# What does this antitoxin surface ask of an antibody Fv?

The surface in question is a mostly helical face of the antitoxin VbhA domain-containing protein from Pyrodictiaceae. It mixes greasy side chains with many arginines and a scattering of acids, plus a loop near the N-terminus. An antibody Fv sits across it, with both VH and VL taking part. The structures and binding outcomes below are all computed, not measured, so experiments could disagree.

Numbering runs sequentially along each chain as shown.

Target: MRPWADPMARGIHPDPAVERAVREVRAVRERIGALLTLARRARAAGRGDEAERILDDFFEGRIGYETARKKLERLAEC

Starting binder: VH: EVHLVESGGALVKPGGSLKLSCAASGFSLNTIYSSWVRQTPDKRLEWVATILLSGSYTYYPDSVKGQFTISRDNAKNTLYLQMSSLKSEDTAMYYCSIANQNGKTYWGQGTSVTVSS VL: DVLMTQTPLSLPVSLGDQASISCKSSQSLLDSNGDNWLEWYLQKPGQSPKLLVYKEFFLASGVPDRFSGSGSGTDFTLKISRVEAEDLGTYYCFQNSVDHSAFGGGTKLEIK

The two are predicted to dock like this:
Amino acid sequence: MRPWADPMARGIHPDPAVERAVREVRAVRERIGALLTLARRARAAGRGDEAERILDDFFEGRIGYETARKKLERLAEC
Amino acid sequence: EVHLVESGGALVKPGGSLKLSCAASGFSLNTIYSSWVRQTPDKRLEWVATILLSGSYTYYPDSVKGQFTISRDNAKNTLYLQMSSLKSEDTAMYYCSIANQNGKTYWGQGTSVTVSS
Amino acid sequence: DVLMTQTPLSLPVSLGDQASISCKSSQSLLDSNGDNWLEWYLQKPGQSPKLLVYKEFFLASGVPDRFSGSGSGTDFTLKISRVEAEDLGTYYCFQNSVDHSAFGGGTKLEIK
Repeated sequence: MRPWADPMARGIHPDPAVERAVREVRAVRERIGALLTLARRARAAGRGDEAERILDDFFEGRIGYETARKKLERLAEC
Repeated sequence: EVHLVESGGALVKPGGSLKLSCAASGFSLNTIYSSWVRQTPDKRLEWVATILLSGSYTYYPDSVKGQFTISRDNAKNTLYLQMSSLKSEDTAMYYCSIANQNGKTYWGQGTSVTVSS
Repeated sequence: DVLMTQTPLSLPVSLGDQASISCKSSQSLLDSNGDNWLEWYLQKPGQSPKLLVYKEFFLASGVPDRFSGSGSGTDFTLKISRVEAEDLGTYYCFQNSVDHSAFGGGTKLEIK
């Protein structure tokens, strides 16, 4: 199994605070991936410009993850 | 309105030490990660340090391990790079590169370090 | 550490040409989720690097769609369908997928 994507994948045994920090990086990446999947679906449904505005608001910190996800889900389903 | 300003770059002799600063405005440095990246005179970019979350974990490439130390001061919203045992190959423009809570990365304009006898 | 090899080192073009820049990693960049956290940056003279592409093929905000990223695993490509003057400068690939992030050596896009 390749060590991948995480600083922790190098086989270092972190204390609990380090383990938490690595988990938070991983969680941010998972959220980005989920939003991008939804944005791709919204683009396929003809709503790409709206999806890009929502992604921009998310990355700039104007809206949180759950707000961005719900908005993109609505665009992807309609 | 995010703004990163590096400072502390100087001309130093081999074996010397230097501490660089990166002052952030427009967002909190309580971020998922913050990094230092250097650009050598031949225009190559090299990552040299990362600090995760409020200082919980730091890591470095083999080329500078034991020589550089990244740190941050949340009260001053400032990222630091402590450099020691400087060598001519450490001559570079040093940039800070900081990711916000949502993974967007910002770069400063750089501060110049020259190591020469 | 992962080595990132960019080719070519210099890419002379005429305005309007298509340009293609290659980045190869010494090991697979796939993370545990099957994602490649590979980025492309453009640096113009006197400026800091600016993000063009993240997660191998997603364009950063404000980047025109004449740019496209592709690839997987170890082989990645940045393409510009019609080079414009504002596209000139040095392009870097950057991996943040595996242990110890790394840049490619750069590709200078310049006028013939």

At the start, VH lays I32, L52, L53 and Y57 over a greasy strip including A21, V25 and V28, while N100, N102 and K104 reach F58, F59 and E60. VL places W37 on R29 and I32, F57 on R40, and Y54 and F58 on L36. Each round below changes the best design so far.

## The tip of CDR-L3 and its neighbor in CDR-L1

Two substitutions in VL, D99→S and H100→L, together make predicted binding stronger, and both are carried forward. Neither original residue, near the tip of CDR-L3, has a steady contact with the target. Afterwards S99 only grazes the target's M1, R2 and P3, and L100 still holds nothing steadily. The contacts don't account for the gain, and the pair can't be split into separate contributions.

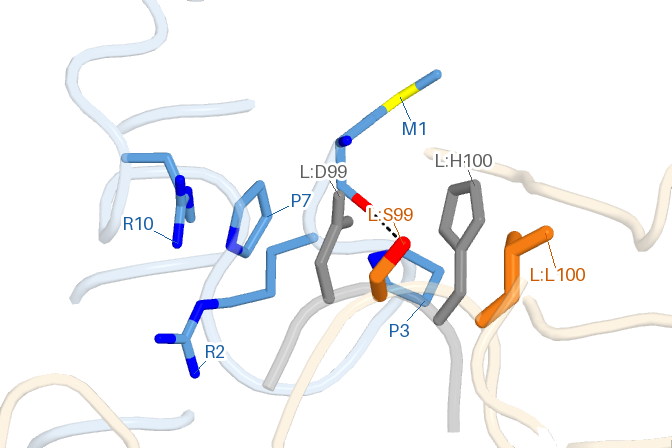
VL D99→S and H100→L in close-up, with old side chains in gray, new ones in orange and target residues M1, R2, P3, P7 and R10 in blue. These views use one predicted model apiece and draw its polar contacts as dashes; the text counts only contacts that most of the models share.

When S32→A in VL is introduced into the best design so far, predicted binding holds steady, so S32 stays. This CDR-L1 serine brushes the target's D6, A9 and R26. The alanine rests more firmly on R26, but it is a tiny side chain, which may be why so little changes.

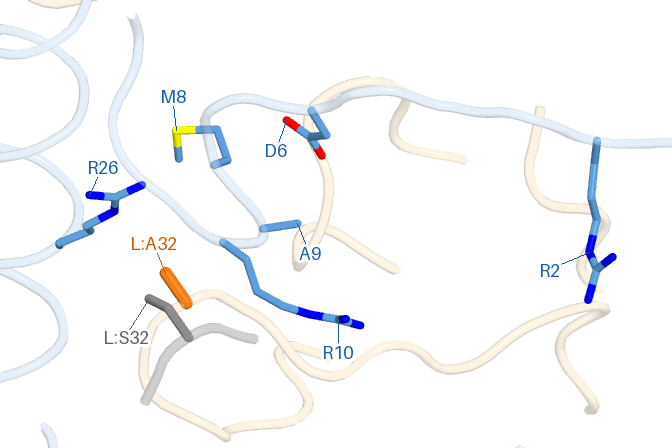
VL S32→A in close-up, with target residues R2, D6, M8, A9, R10 and R26.

## CDR-H1 and CDR-H3

A change is made to VH: Y33→I in CDR-H1 together with N100→D in CDR-H3. The predicted outcome for binding is a decline, and neither is kept. Y33 has no steady contact, whereas I33 packs against the target's W4 and V25. N100's side chain hydrogen-bonds to the backbone of F59, and D100 merely grazes that residue.

The pose also shifts. VH Y106 loses its hydrogen bond to E60 and VL S61 loses its bond to D56, while VH L52 gains P7, VL K55 gains L36, and VL N96 bonds to the backbone of A5. Losing the N100 bond may be part of the cost, but the round doesn't separate the two substitutions.

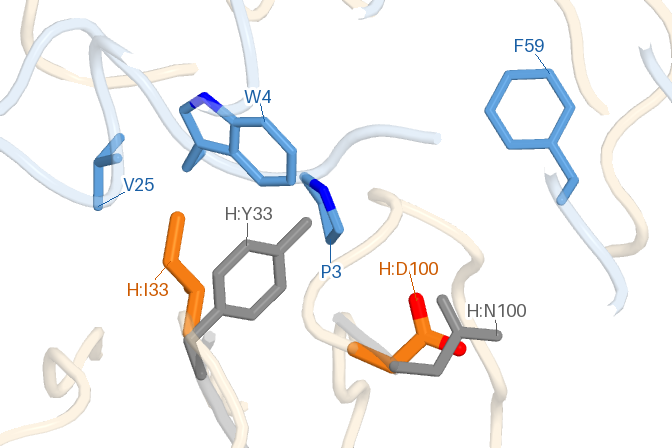
VH Y33→I and N100→D in close-up, with target residues P3, W4, V25 and F59.

## VL beside R29 and R40

In simulations of the complex, the variant with D35→N in CDR-L1 and N96→D in CDR-L3, both in VL, is predicted to bind more favorably than the best design so far. It becomes the new best.

D35 has no steady contact. N35 packs on the target's L36 and hydrogen-bonds to T37, R40 and the backbone of G33. At position 96, the binder's backbone bond to R29 survives, and the new aspartate adds a salt bridge to the same arginine. The pose shifts, bringing VL N33 (through its backbone) and E56 to R40, and K55 to L36. The Y106–E60 and S61–D56 hydrogen bonds go, just as in the previous round, so losing them needn't sink a design.

A likely reason for the gain is charge: an acid facing R29 is a natural match. Still, N35 arrives at the same time and could deserve some or all of the credit.

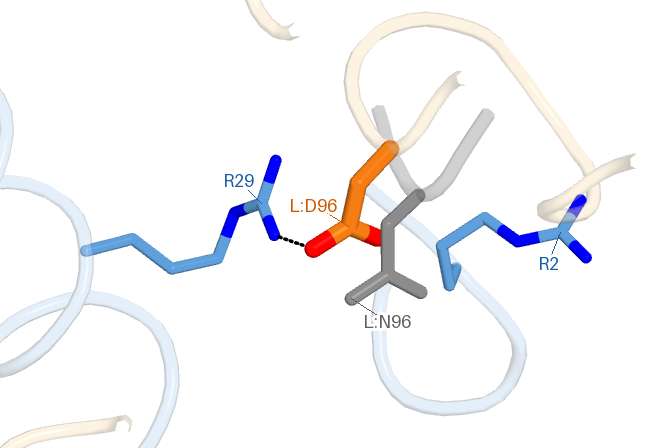
VL N96→D in close-up, with the old binder laid onto the new pose and target residues R2 and R29.

## CDR-H2 and the VL framework

T50→D in VH and Y54→I in VL together make predicted binding weaker, and the best design stays as it was. T50, in CDR-H2, packs on the target's P3, and D50 trades that for a salt bridge with R2. Y54, a framework residue, packs on L36 and F59, while I54 keeps only F59.

The pose moves again. VL E56 loses its packing on R40 and its backbone bond to R43, and VL F58 loses R43. New contacts appear from VH Y33 to R2, VL W37 to G33 and VL F57 to R40. One plausible reading is that the salt bridge at R2 doesn't repay what is lost around CDR-L2, though either substitution could be responsible.

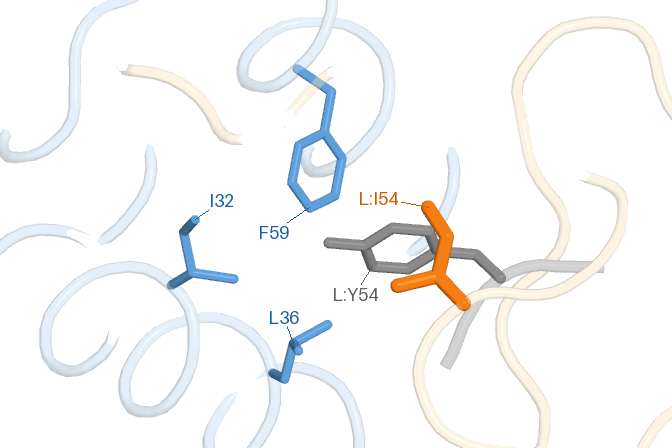
VL Y54→I in close-up, with target residues I32, L36 and F59.

## CDR-L2 over the arginines

When F57→Y and S97→L, both in VL, are introduced into the best design so far, predicted binding declines sharply. Both are dropped. F57 now only brushes the target's R43 and E52, and Y57 does more on paper, packing on R43 and hydrogen-bonding to it. S97, in CDR-L3, grazes R29, and the bulkier L97 grazes R2 and R29.

Elsewhere in VL, the N33 backbone bond to R40, the N35 bond to T37 and W37's packing on I32 all disappear. Those losses fit the direction of the result, but don't show which substitution causes them or why the drop is so large.

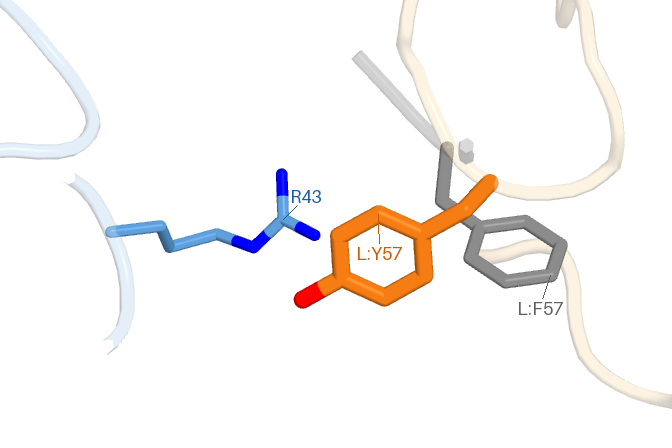
VL F57→Y in close-up, with target residue R43.

A change is made to VL: F58→E in CDR-L2 with S99→G in CDR-L3. The predicted outcome for binding is a large decline, so F58 and S99 remain. F58 is surrounded by the target's L36, A39, R43, E52 and L55. E58 keeps L36 and L55 and gains a salt bridge with R43. S99's backbone bond to R2 is lost, and G99 only skims A5 and D6.

The pose shifts, and VL backbone bonds from N33 to R40, E56 to R43 and L59 to E52 are lost, while VH L53 gains A21. Putting a charge into a largely greasy spot probably hurts, even with an arginine nearby, but the glycine may contribute too.

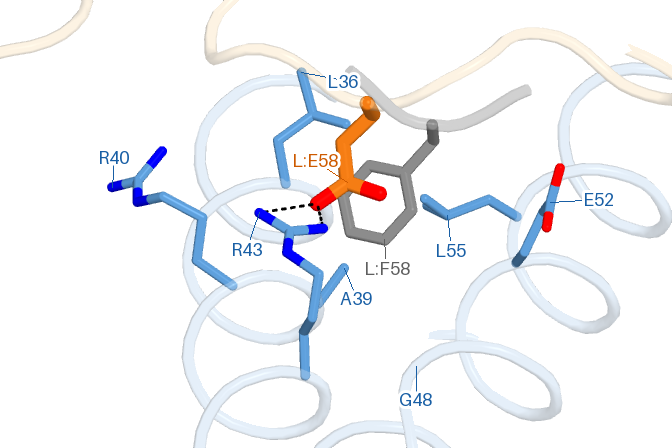
VL F58→E in close-up, with target residues L36, A39, R40, R43, G48, E52 and L55.

In simulations of the complex, the VL variant E56→D is predicted to bind more favorably than the best design so far, and it is carried forward. E56 packs on the target's R40, forms salt bridges with R40 and R43, and makes a backbone bond to R43. D56 keeps all of that except the salt bridge with R43. Meanwhile VH I32 gains packing on V25.

The charge is the same and the side chain is shorter, so one fewer salt bridge goes with a better prediction. The contacts alone don't explain why.

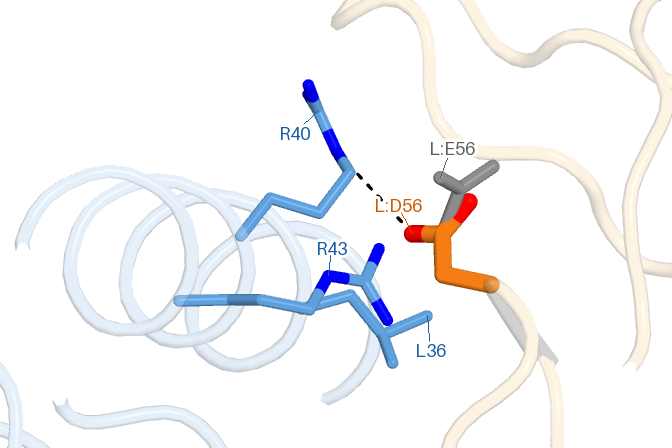
VL E56→D in close-up, with target residues L36, R40 and R43.

## CDR-H1, with visits to other loops

N30→R in VH makes predicted binding no different, and the asparagine stays. Neither residue has a steady target contact, although VH L52 picks up V22. A side chain that doesn't reach the target would be expected to matter little.

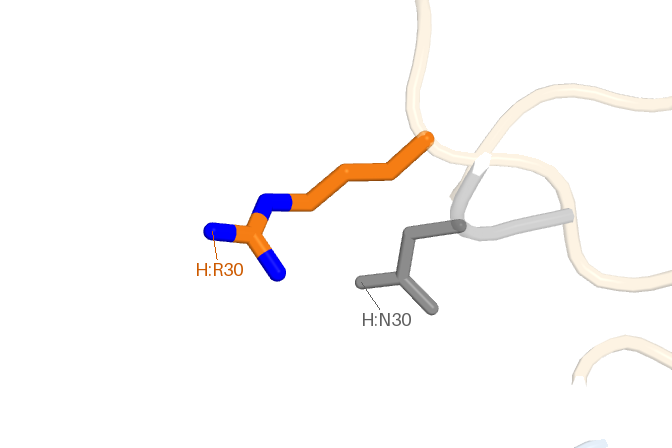
VH N30→R in close-up, with no target residue near enough to be drawn.

When Y54→H in VL is introduced into the best design so far, predicted binding holds steady, and Y54 is retained. Both side chains pack on the target's F59. Both are also aromatic, which may be why the swap is tolerated.

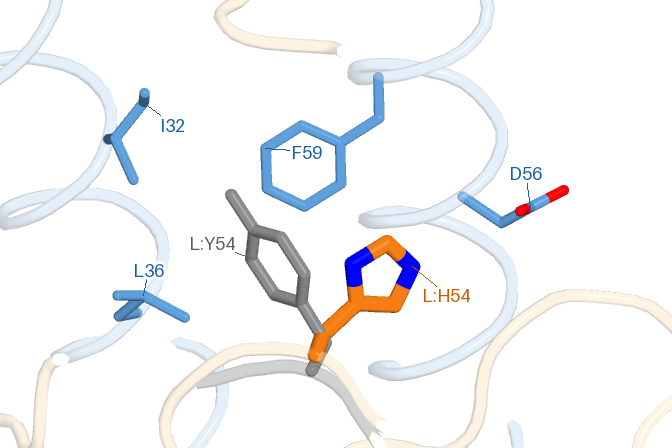
VL Y54→H in close-up, with target residues I32, L36, D56 and F59.

A change is made to VH: N30→R and I32→L, both in CDR-H1. The predicted outcome for binding is no change, and neither is adopted. R30 again has no steady contact. I32 packs on the target's V25 and V28, and L32 covers both and adds E24, while VH L52 gains V22 and V25. Leucine and isoleucine are similar in size and greasiness, so a near tie is unsurprising.

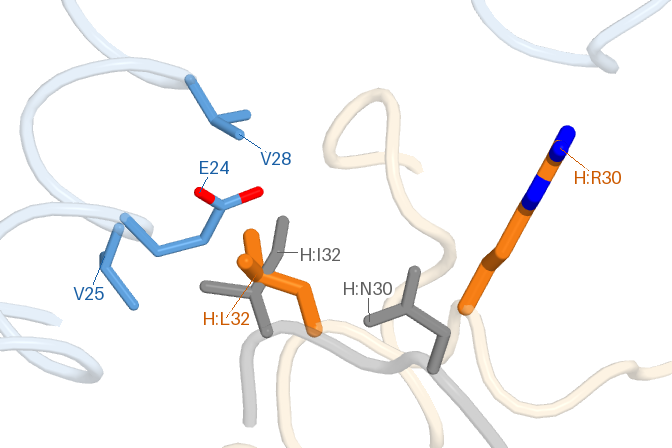
VH I32→L and N30→R in close-up, with target residues E24, V25 and V28.

In simulations of the complex, the variant with I32→L in VH and S101→P in VL is predicted to bind as favorably as the best design so far, which is left alone. L32 again adds E24 to V25 and V28. S101, in CDR-L3, has no steady contact, and P101 just touches R2. VH L52 gains V22 while VH K104 loses its packing on F59, a modest trade that may roughly cancel out.

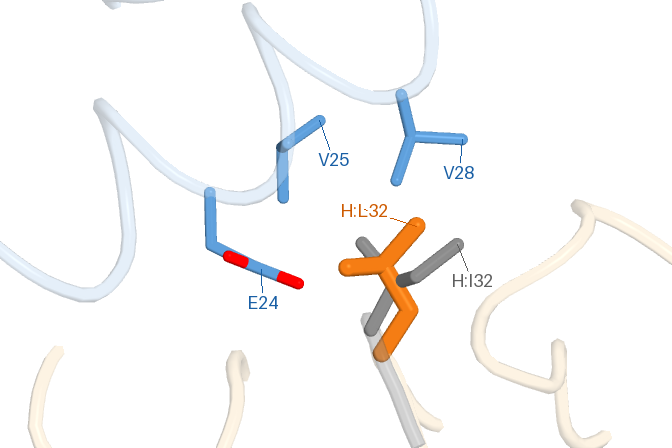
VH I32→L in close-up, with target residues E24, V25 and V28.

I32→L in VH, now on its own, makes predicted binding no different, and isoleucine stays. Both side chains pack on V25 and V28. With nothing else altered, this suggests the site accepts either greasy residue.

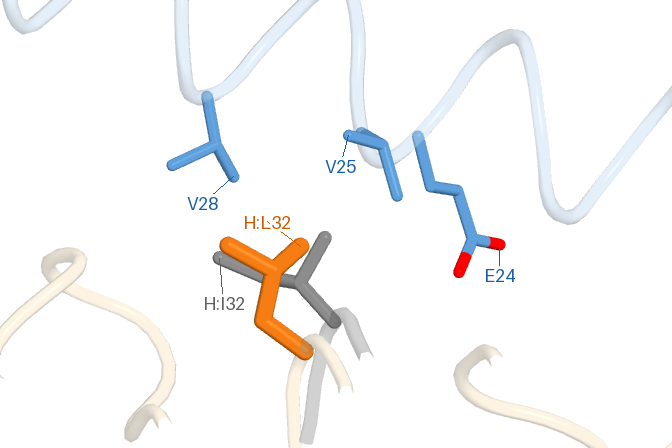
VH I32→L alone in close-up, with target residues E24, V25 and V28.

When Q101→S in VH and L100→P in VL are introduced into the best design so far, predicted binding holds steady, and neither is kept. Q101, in CDR-H3, grazes the target's V28 and R31, and so does S101. In CDR-L3, L100 packs on W4, while P100 packs on A5 and R10 instead. One small greasy contact seems to stand in for another.

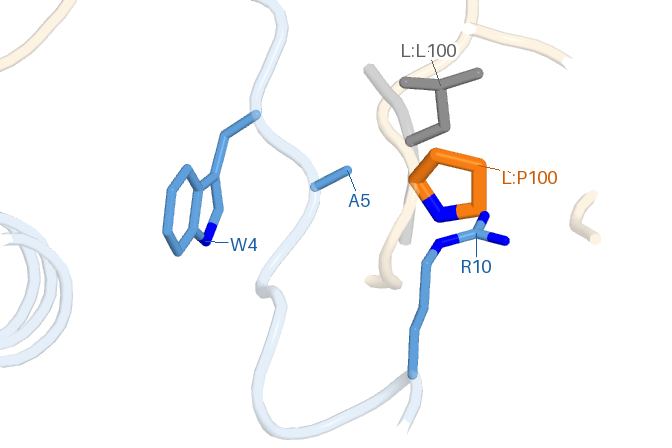
VL L100→P in close-up, with target residues W4, A5 and R10.

A change is made to VH: I32→L with Q101→S. The predicted outcome for binding is no change, and the best design stands. L32 keeps V25 and V28, and S101 grazes V28 and R31 as the glutamine does. With the contacts preserved, a level result makes sense.

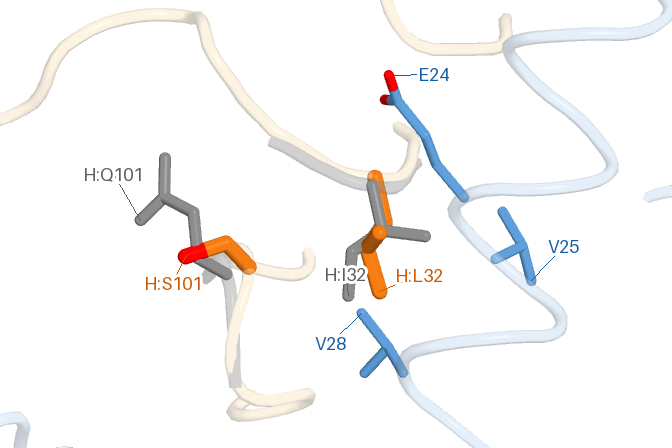
VH I32→L and Q101→S in close-up, with target residues E24, V25 and V28.

## The best design overall

The overall best is the design reached with E56→D. It carries five substitutions, all in VL: D35→N, E56→D, N96→D, D99→S and H100→L. It is predicted to bind far better than the starting design.

Final binder: VH: EVHLVESGGALVKPGGSLKLSCAASGFSLNTIYSSWVRQTPDKRLEWVATILLSGSYTYYPDSVKGQFTISRDNAKNTLYLQMSSLKSEDTAMYYCSIANQNGKTYWGQGTSVTVSS VL: DVLMTQTPLSLPVSLGDQASISCKSSQSLLDSNGNNWLEWYLQKPGQSPKLLVYKDFFLASGVPDRFSGSGSGTDFTLKISRVEAEDLGTYYCFQDSVSLSAFGGGTKLEIK

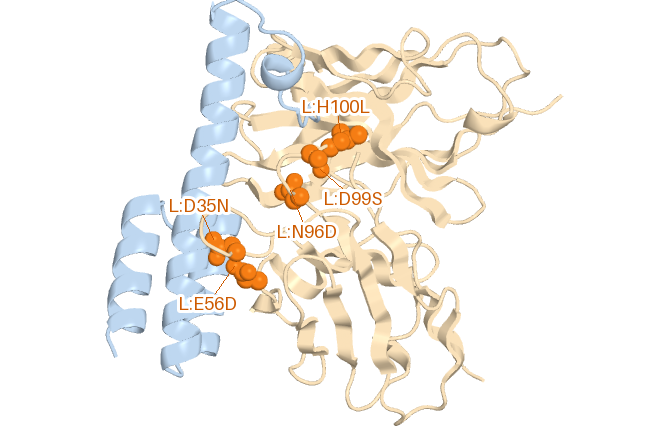
The whole final complex, with the target in pale blue, the binder in pale orange and the side chains that differ from the start as orange spheres.

## What this target wants from a binder

The predictions favor acids in VL facing the target's arginines: D96 at R29 and D56 at R40. Aspartate beats glutamate at 56 in a direct comparison, while the case for D96 is shared with N35, a polar residue that bonds around G33, T37 and R40.

They also favor greasy or aromatic side chains over the helices. VH 32 takes isoleucine or leucine equally well. VL 54 takes tyrosine or histidine, and isoleucine there appears only in a losing pair. VL F58 looks worth keeping, since glutamate there comes with a large predicted loss, though S99→G is a possible accomplice. VL F57 and S97 are also best left alone until their substitutions are tested separately.

In VH, N100, N102 and K104 hold the F58–E60 end in the final model. N100→D belongs to a losing pair, and the other two are untested. VH 30 and 101 and VL 32 look permissive, so they offer little leverage.

The main thing to avoid is chasing a new polar contact for its own sake. D50, Y57 and E58 each gain one with an arginine, yet each belongs to a pair predicted to bind worse.